# Reading a minibinder interface, swap by swap

The binder covers a largely hydrophobic surface on a STAS/SEC14 domain-containing protein from Crocosphaera. Helices, strands and loops of this target present aliphatic and aromatic side chains, with a few charges among them. The binder has 64 residues and three helices.

Target sequence: MLKLLPMDIEKAIAIKVSGKLNKSDINEVIKAVEEKFLQSEQVSIYVEVDTFGGITLDALIADLKFALPNFKRFSKKAVITEKKWIERWIEIADPLFPSIQVRHFTHEQKAEAIAWLKT

Starting binder: SNLTKSERQAIAIGAALSLFFGLFFAAVKAGDNPISKKELEEYARTFVNVVKEYLKKEEIPLNN

Predicted structure:
């Protein structure tokens, strides 16, 4: 399940993930990002992960097919989770694509994440 | 690893660029994702194929 969150950042989309993501969830995010692309060349993503139960294959395909051609239009990704394993993947991905900045924050650090996205 | 160099590069590219793919693979590596071994293999192959098709369409070679 995915919910769009209200966020007071002009160039950012905020979402909350709970449980398993399906294609409808991914399409909702894509639509929101495409709408933001009309207003800004670069878009940032704020993701709160409450629980993560996986992603369906057709949703994963939709995600990749949208993200790959548009990767230069993403600036910052803030991932809010209590799960420390996300830090390992950020360390691997960050040097490969320095134009995309990814940071991990805990749920107690949401304000820090929002401040970082505004820089 | 059971993956070729080009397959590992495709996964790294997708993980960096995808909205949720990095989250999926990180959760799988940590053991938090409740999917079967068969499903994981299908997802990995499909993911690699999608990334390779994009790179081929854009004429971006993979190193092997």
């Amino acid at each position: 399940m995915l919910k769009l969150l209200p966020m007071d950042i002009e160039k950012a989309i905020a979402i909350k993930v709970s449980g398993k993501l399906n294609k409808s969830d991914i399409n909702e995010v894509i639509k929101a990002v495409e709408e933001k692309f009309l207003q800004s060349e670069q878009v940032s993503i704020y993701v709160e992960v409450d629980t993560f139960g996986g992603i369906t294959l057709d949703a994963l395909i939709a995600d990749l097919k949208f993200a790959l051609p548009n990767f230069k239009r993403f600036s910052k990704k803030a991932v809010i989770t209590e799960k420390k394993w996300i830090e390992r993947w950020i360390e691997i991905a960050d040097p490969l694509f320095p134009s995309i900045q990814v940071r991990h924050f805990t749920h107690e650090q949401k304000a820090e994440a929002i401040a970082w996205l505004k820089t | 690893s059971n993956l070729t160099k080009s397959e590992r590069q495709a996964i790294a590219i997708g993980a960096a660029l995808s909205l949720f793919f990095g989250l999926f693979f990180a959760a799988v590596k940590a053991g938090d994702n409740p999917i079967s071994k068969k499903e994981l293999e299908e997802y990995a192959r499909t993911f690699v194929n999608v990334v390779k098709e994009y790179l081929k369409k854009e004429e971006i070679p993979l190193n092997n």

All structures and binding effects here are computed, not measured, and may be mistaken. Each variant makes swaps in the current lead, the best binder so far, and is compared with it.

## Phe21 to Leu and Val50 to Phe

Q: What follows from Phe21 to Leu in binder helix 2, with Val50 to Phe in helix 3?

A: Predicted stability hardly changes, so the starting design stays. Leu21 still meets target Leu60, and Phe50 meets target Leu64 and Lys65, as valine does. Neither swap finds a new partner.

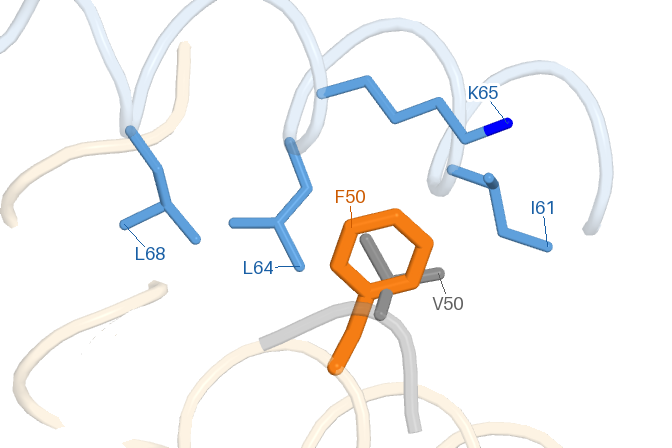
Val50 to Phe, with the old side chain gray, the new one orange, and target Ile61, Leu64, Lys65 and Leu68 blue. The close-ups each come from a single predicted structure, whose polar contacts are dashed; the text counts only contacts that most of the models share.

## Pro34 to Leu and Tyr54 to Ser

Q: How does Pro34 to Leu, in a loop, fare with Tyr54 to Ser in helix 3?

A: The pair is predicted to destabilize the complex and is dropped. Pro34 has no consistent target partner, whereas Tyr54 lies against target Leu68 and Pro69 and hydrogen-bonds to the Leu68 backbone. Losing that ring may be the cause, but the variant cannot be placed reliably on the target.

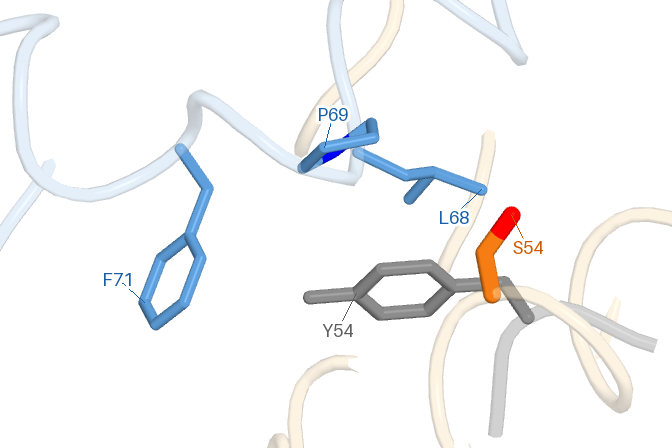
Tyr54 to Ser beside target Leu68, Pro69 and Phe71.

## Phe20 to Tyr

Q: What does Phe20 to Tyr do in the loop before helix 2?

A: It is predicted to be neutral and is not kept. The ring stays among target Leu2, Ile15, Leu21 and Ile26, trading Val29 for Ile55, and its backbone still bonds to target Asp63. This hydrophobic pocket apparently accommodates the hydroxyl.

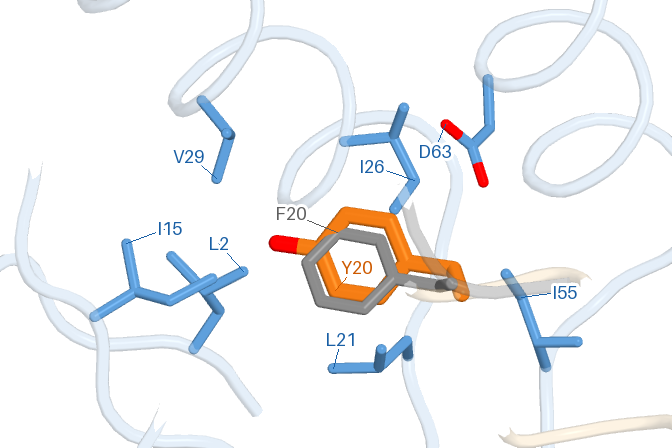
Phe20 to Tyr among target Leu2, Ile15, Leu21, Ile26, Val29 and Ile55.

## Ile13 to Leu and Phe25 to Tyr

Q: What about Ile13 to Leu in helix 1, with Phe25 to Tyr in helix 2?

A: Modelled stability is similar, and neither is retained. Leu13 preserves the contact with target Phe97. Tyr25 leaves target Trp89 and only grazes Ile92, suggesting that this position's contact with Trp89 is dispensable.

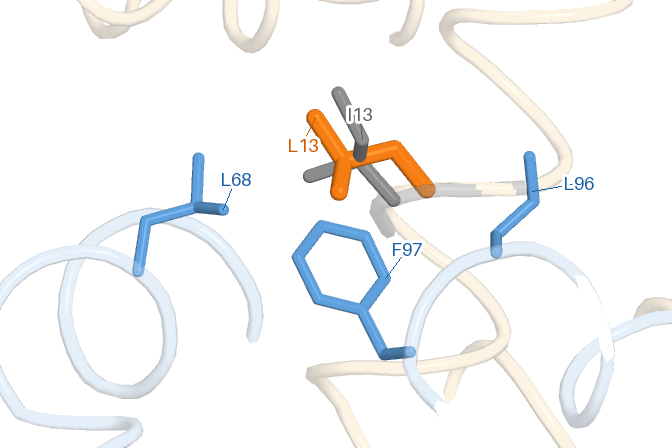
Ile13 to Leu near target Leu68, Leu96 and Phe97.

## Gly22 to Tyr

Q: What happens when Gly22 to Tyr adds a ring to helix 2?

A: The prediction barely moves, so glycine stays. Glycine only brushes target Trp89, while tyrosine reaches target Val79 and Ile86. The contacts do not explain why this extra packing brings no benefit.

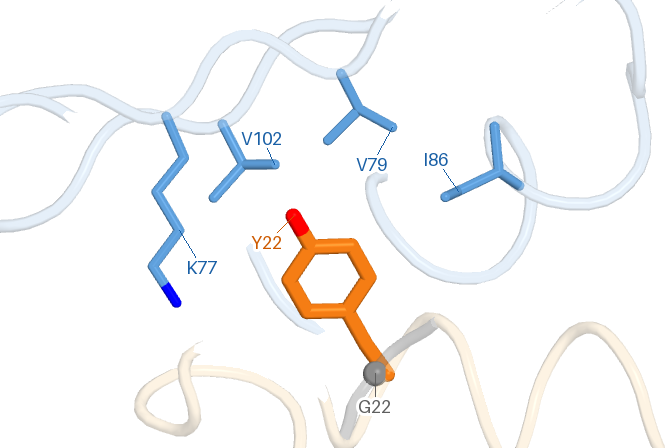
Gly22 to Tyr near target Lys77, Val79, Ile86 and Val102.

## Phe20 to Val and Tyr54 to Met

Q: What comes of combining Phe20 to Val with Tyr54 to Met?

A: These swaps are predicted to destabilize the complex and are discarded. No trustworthy bound arrangement emerges. Valine may underfill the pocket around target Ile15 and Ile26, and methionine lacks the hydroxyl that bonds to target Leu68, but either swap could be responsible.

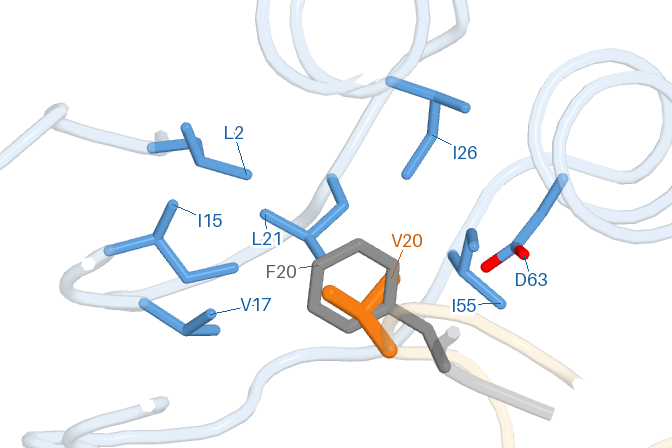
Phe20 to Val among target Leu2, Ile15, Val17, Leu21 and Ile26.

## Val50 to Ile and Tyr54 to Trp

Q: How do Val50 to Ile and Tyr54 to Trp, a turn apart on helix 3, perform?

A: They are predicted to stabilize the complex greatly, and this variant becomes the current lead. Ile50 keeps target Leu64 and exchanges Lys65 for Ile61. Trp54, whose ring NH is a hydrogen-bond donor, preserves the bond to the target Leu68 backbone and meets Phe71 instead of Pro69. Larger side chains plausibly fill this nonpolar stretch better, though their contributions cannot be separated.

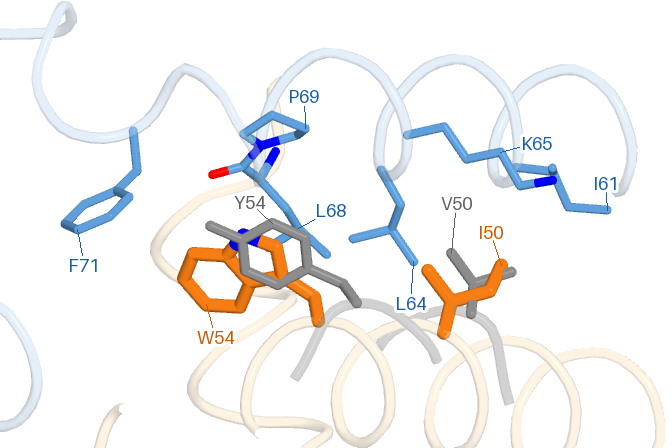
Val50 to Ile and Tyr54 to Trp along target Ile61, Leu64, Leu68 and Phe71.

## Phe21 to Val and Asn33 to Val

Q: What results from Phe21 to Val, with Asn33 to Val in the loop after helix 2?

A: Together they are predicted to stabilize the complex by a large margin, and both join the current lead. Phe21 touches target Leu60; Val21 also reaches Asp63 and Leu64, and its backbone bonds to Asp63. Val33 settles against target Phe52, Gly53 and Gly54, a loop that asparagine only skims. A closer fit at either site could explain the gain.

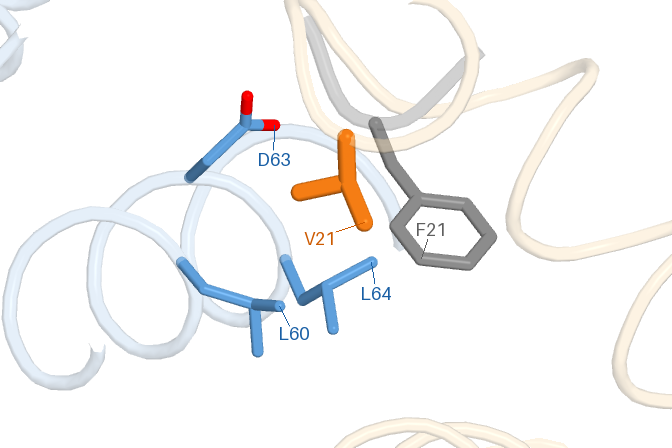
Phe21 to Val beside target Leu60, Asp63 and Leu64.

## Glu42 to Lys and Thr46 to Val

Q: What is the effect of Glu42 to Lys and Thr46 to Val in helix 3?

A: Computed stability holds steady, and the current lead stands. Both positions still touch target Leu57, and Val46 keeps target Ile61. These nonpolar partners seem indifferent to the reversed charge and missing hydroxyl.

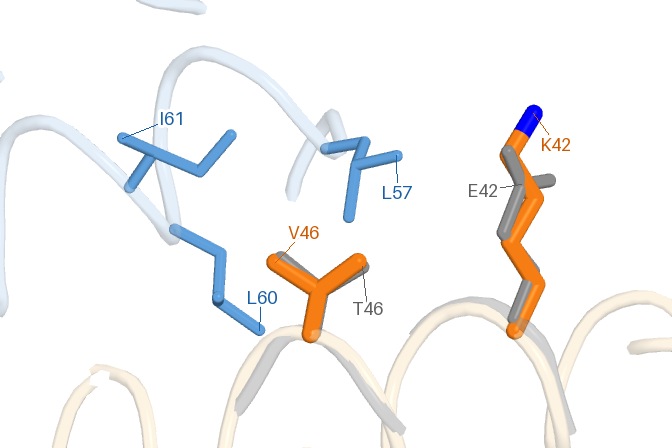
Glu42 to Lys and Thr46 to Val near target Leu57, Leu60 and Ile61.

## Phe20 to Asn and Leu23 to Phe

Q: How does Phe20 to Asn fare alongside Leu23 to Phe in helix 2?

A: The combination is predicted to destabilize the complex and is set aside. Asn20 keeps its backbone bond but loses target Leu2, Ile15, Val17 and Val29. Phe23 retains leucine's aromatic partners and adds target Val49. A small polar group in the hydrophobic pocket therefore seems the likelier cause.

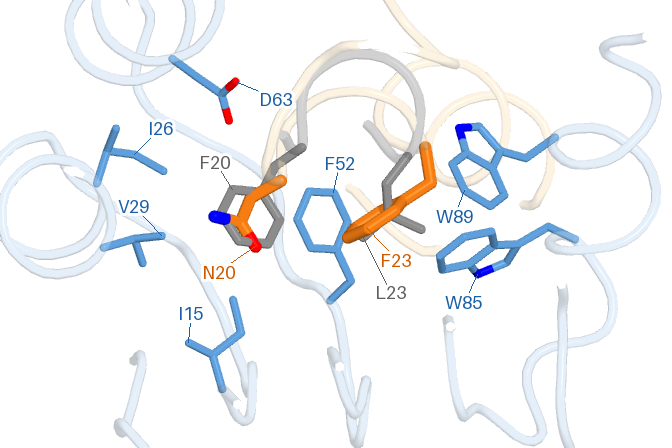
Phe20 to Asn and Leu23 to Phe with target Ile15, Ile26, Val29, Phe52 and Trp85.

## Tyr43 to Met

Q: What does Tyr43 to Met do in helix 3?

A: It leaves predicted stability about level, so tyrosine remains. Methionine gives up hydrogen bonds to the backbone of target Ile55 and Leu57 but lies against both residues and Leu60. Nonpolar packing may compensate.

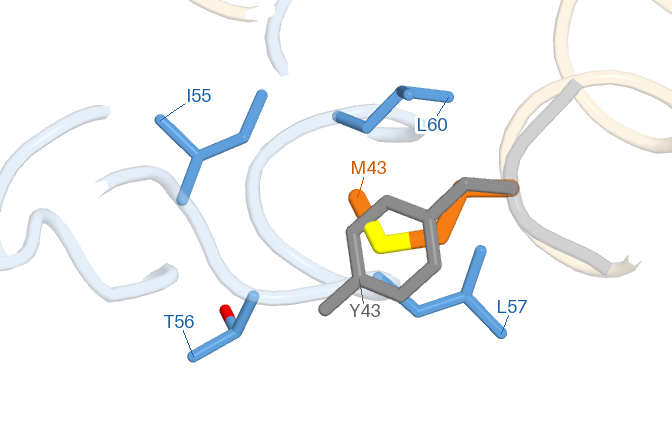
Tyr43 to Met beside target Ile55, Thr56, Leu57 and Leu60.

## Leu19 to Asp

Q: What if Leu19 to Asp puts a charge in the loop before helix 2?

A: This swap is predicted to destabilize the complex and is rejected. Asp19 forms a salt bridge with target Lys77 but abandons Asp63 and Phe74. Backbone hydrogen bonds also vanish, from binder positions 19 and 20 to Asp63 and from 16 and 18 to Lys77. The ion pair apparently cannot repay that disruption.

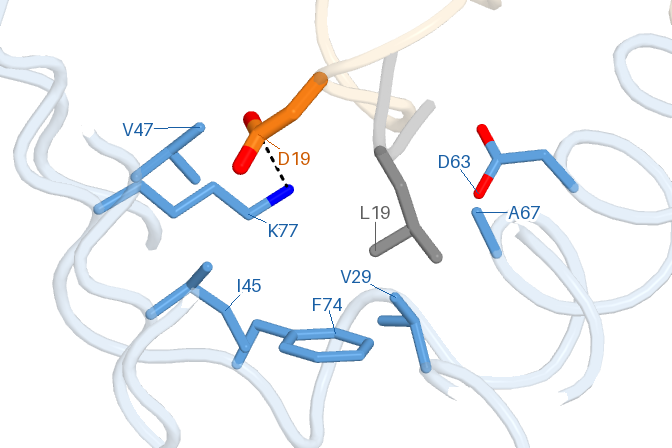
Leu19 to Asp among target Ile45, Asp63, Phe74 and Lys77.

## Phe47 to Thr

Q: How does Phe47 to Thr in helix 3 turn out?

A: It is predicted to stabilize the complex and enters the current lead. Threonine touches target Leu64, just as phenylalanine does. Elsewhere, binder Ala16 loses its bond to target Lys77, and binder Phe25 leaves target Leu60. These contacts do not account for the improvement.

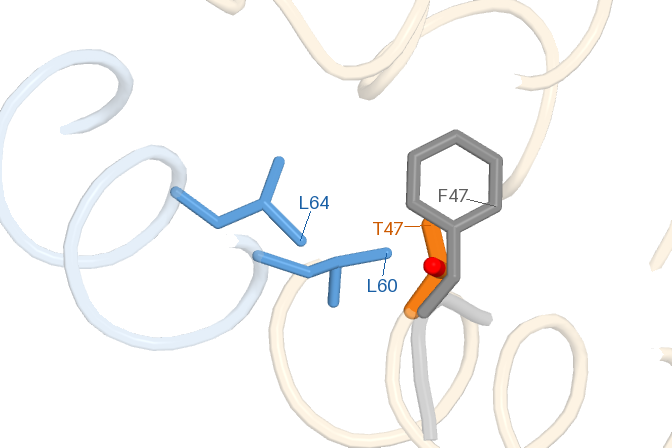
Phe47 to Thr beside target Leu60 and Leu64.

## Leu23 to Met

Q: What does Leu23 to Met change?

A: Predicted stability is much the same, and leucine stays. Methionine keeps target Phe52 and Trp85 and extends to Val49 and Trp89. Leucine may already cover this patch adequately.

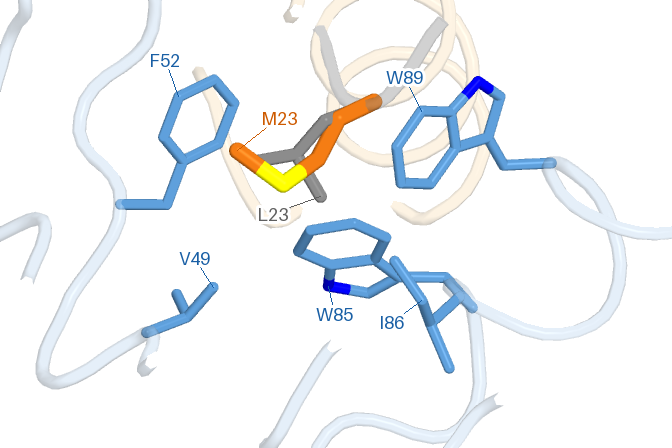
Leu23 to Met among target Val49, Phe52, Trp85 and Trp89.

## Leu17 to Ala and Leu23 to Met

Q: And if Leu23 to Met comes with Leu17 to Ala in helix 1?

A: The predicted effect is negligible, and neither is adopted. Ala17 loses target Leu68 and Phe71 but keeps Phe97 and gains a backbone bond to Lys77. Met23 adds target Val49, and binder Ala16 picks up target Leu96 and Phe97. Gains and losses may cancel.

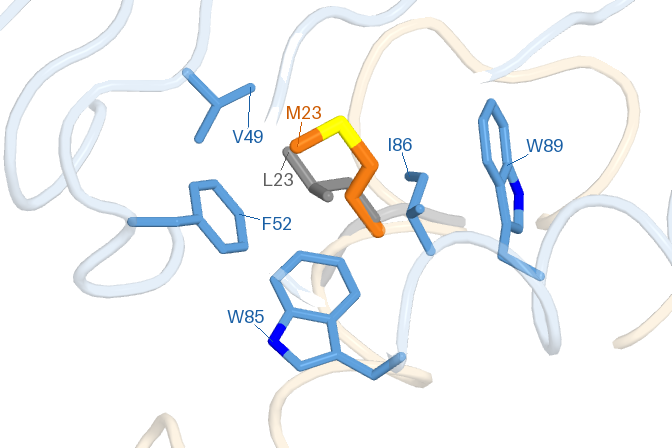
Leu23 to Met near target Val49, Phe52, Trp85 and Ile86.

## Leu17 to Phe and Phe20 to Tyr

Q: What comes of pairing Leu17 to Phe with Phe20 to Tyr?

A: The pairing is predicted to destabilize the complex and is dropped. Phe17 adds target Ile100, while Tyr20 loses target Ile15. Tyr20 alone is neutral in the starting design, so crowding by Phe17 is possible, but the hydroxyl may also suit the current lead less well.

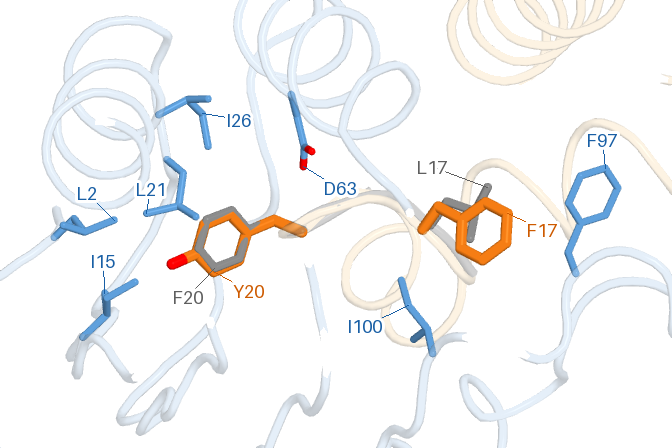
Leu17 to Phe and Phe20 to Tyr with target Leu2, Ile15, Ile26, Phe97 and Ile100.

## Leu19 to Ser and Val21 to Leu

Q: How do Leu19 to Ser and Val21 to Leu fare together?

A: They are predicted to destabilize the complex and are not kept. Ser19 leaves target Phe74 for Trp89 and a hydrogen bond with Lys77. Leu21 still meets target Leu60 and Leu64, but both swapped positions lose their backbone bonds to target Asp63, which plausibly loosens the loop.

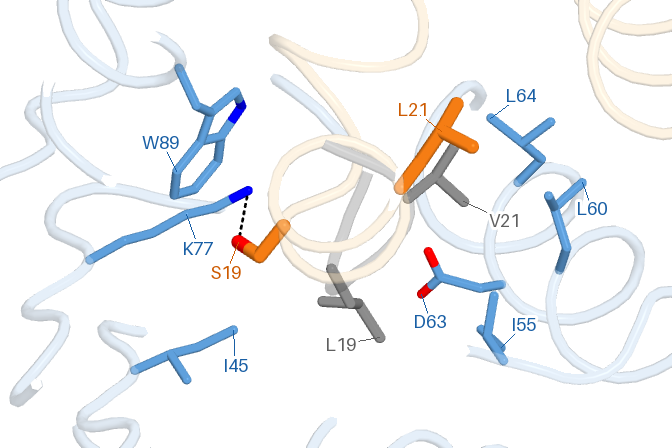
Leu19 to Ser and Val21 to Leu near target Leu60, Asp63, Leu64, Lys77 and Trp89.

## Leu19 to Asn and Asp32 to Ser

Q: What about Leu19 to Asn and Asp32 to Ser, in the loops flanking helix 2?

A: Modelled stability is essentially unchanged, and the current lead stands. Asn19 loses target Phe74 yet keeps its backbone bond to Asp63, perhaps explaining why this polar residue is tolerated. Ser32 still touches target Trp85, without aspartate's hydrogen bond to it or salt bridge to target Lys83.

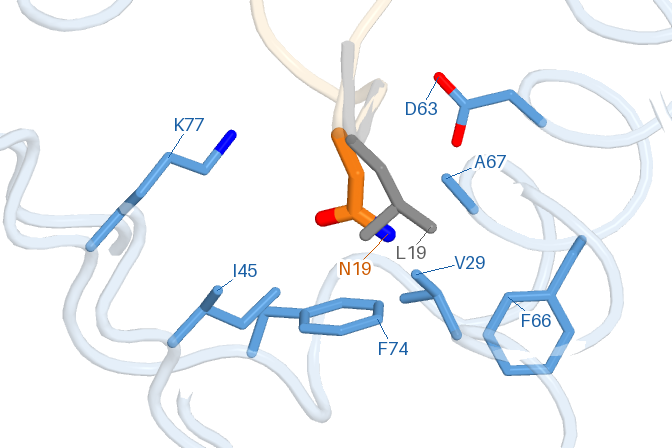
Leu19 to Asn among target Ile45, Asp63, Phe74 and Lys77.

## What this target wants from a binder

The best design overall carries Phe21 to Val, Asn33 to Val, Phe47 to Thr, Val50 to Ile and Tyr54 to Trp. Its complex is confidently modelled and predicted to be far more stable than the starting one.

Final binder: SNLTKSERQAIAIGAALSLFVGLFFAAVKAGDVPISKKELEEYARTTVNIVKEWLKKEEIPLNN

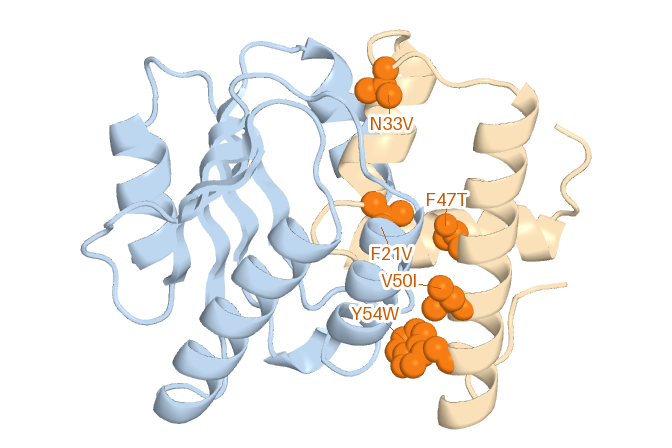
The whole final complex, with the target pale blue, the binder pale orange, and side chains that differ from the start as orange spheres.

The predictions favor an aromatic ring at binder position 20, in the pocket around target Ile15, Leu21 and Ile26, with the backbone of binder residues 19 to 21 bonded to target Asp63. Nonpolar side chains at 23, 24, 26 and 27 cover target Phe52, Trp85 and Trp89.

They also favor two pairs, each tested as a unit. Binder Val21 and Val33 fit against target Leu60 and the Phe52 loop, respectively, while binder Ile50 and Trp54 cover the stretch from target Ile61 to Phe71. At binder position 47, small threonine is preferred to phenylalanine.

The predictions argue against aspartate at 19, swaps that pull that loop's backbone from target Asp63 and, less certainly, losing the rings at 20 and 54. Extra contacts alone, as at 22 and 23, need not improve predicted binding.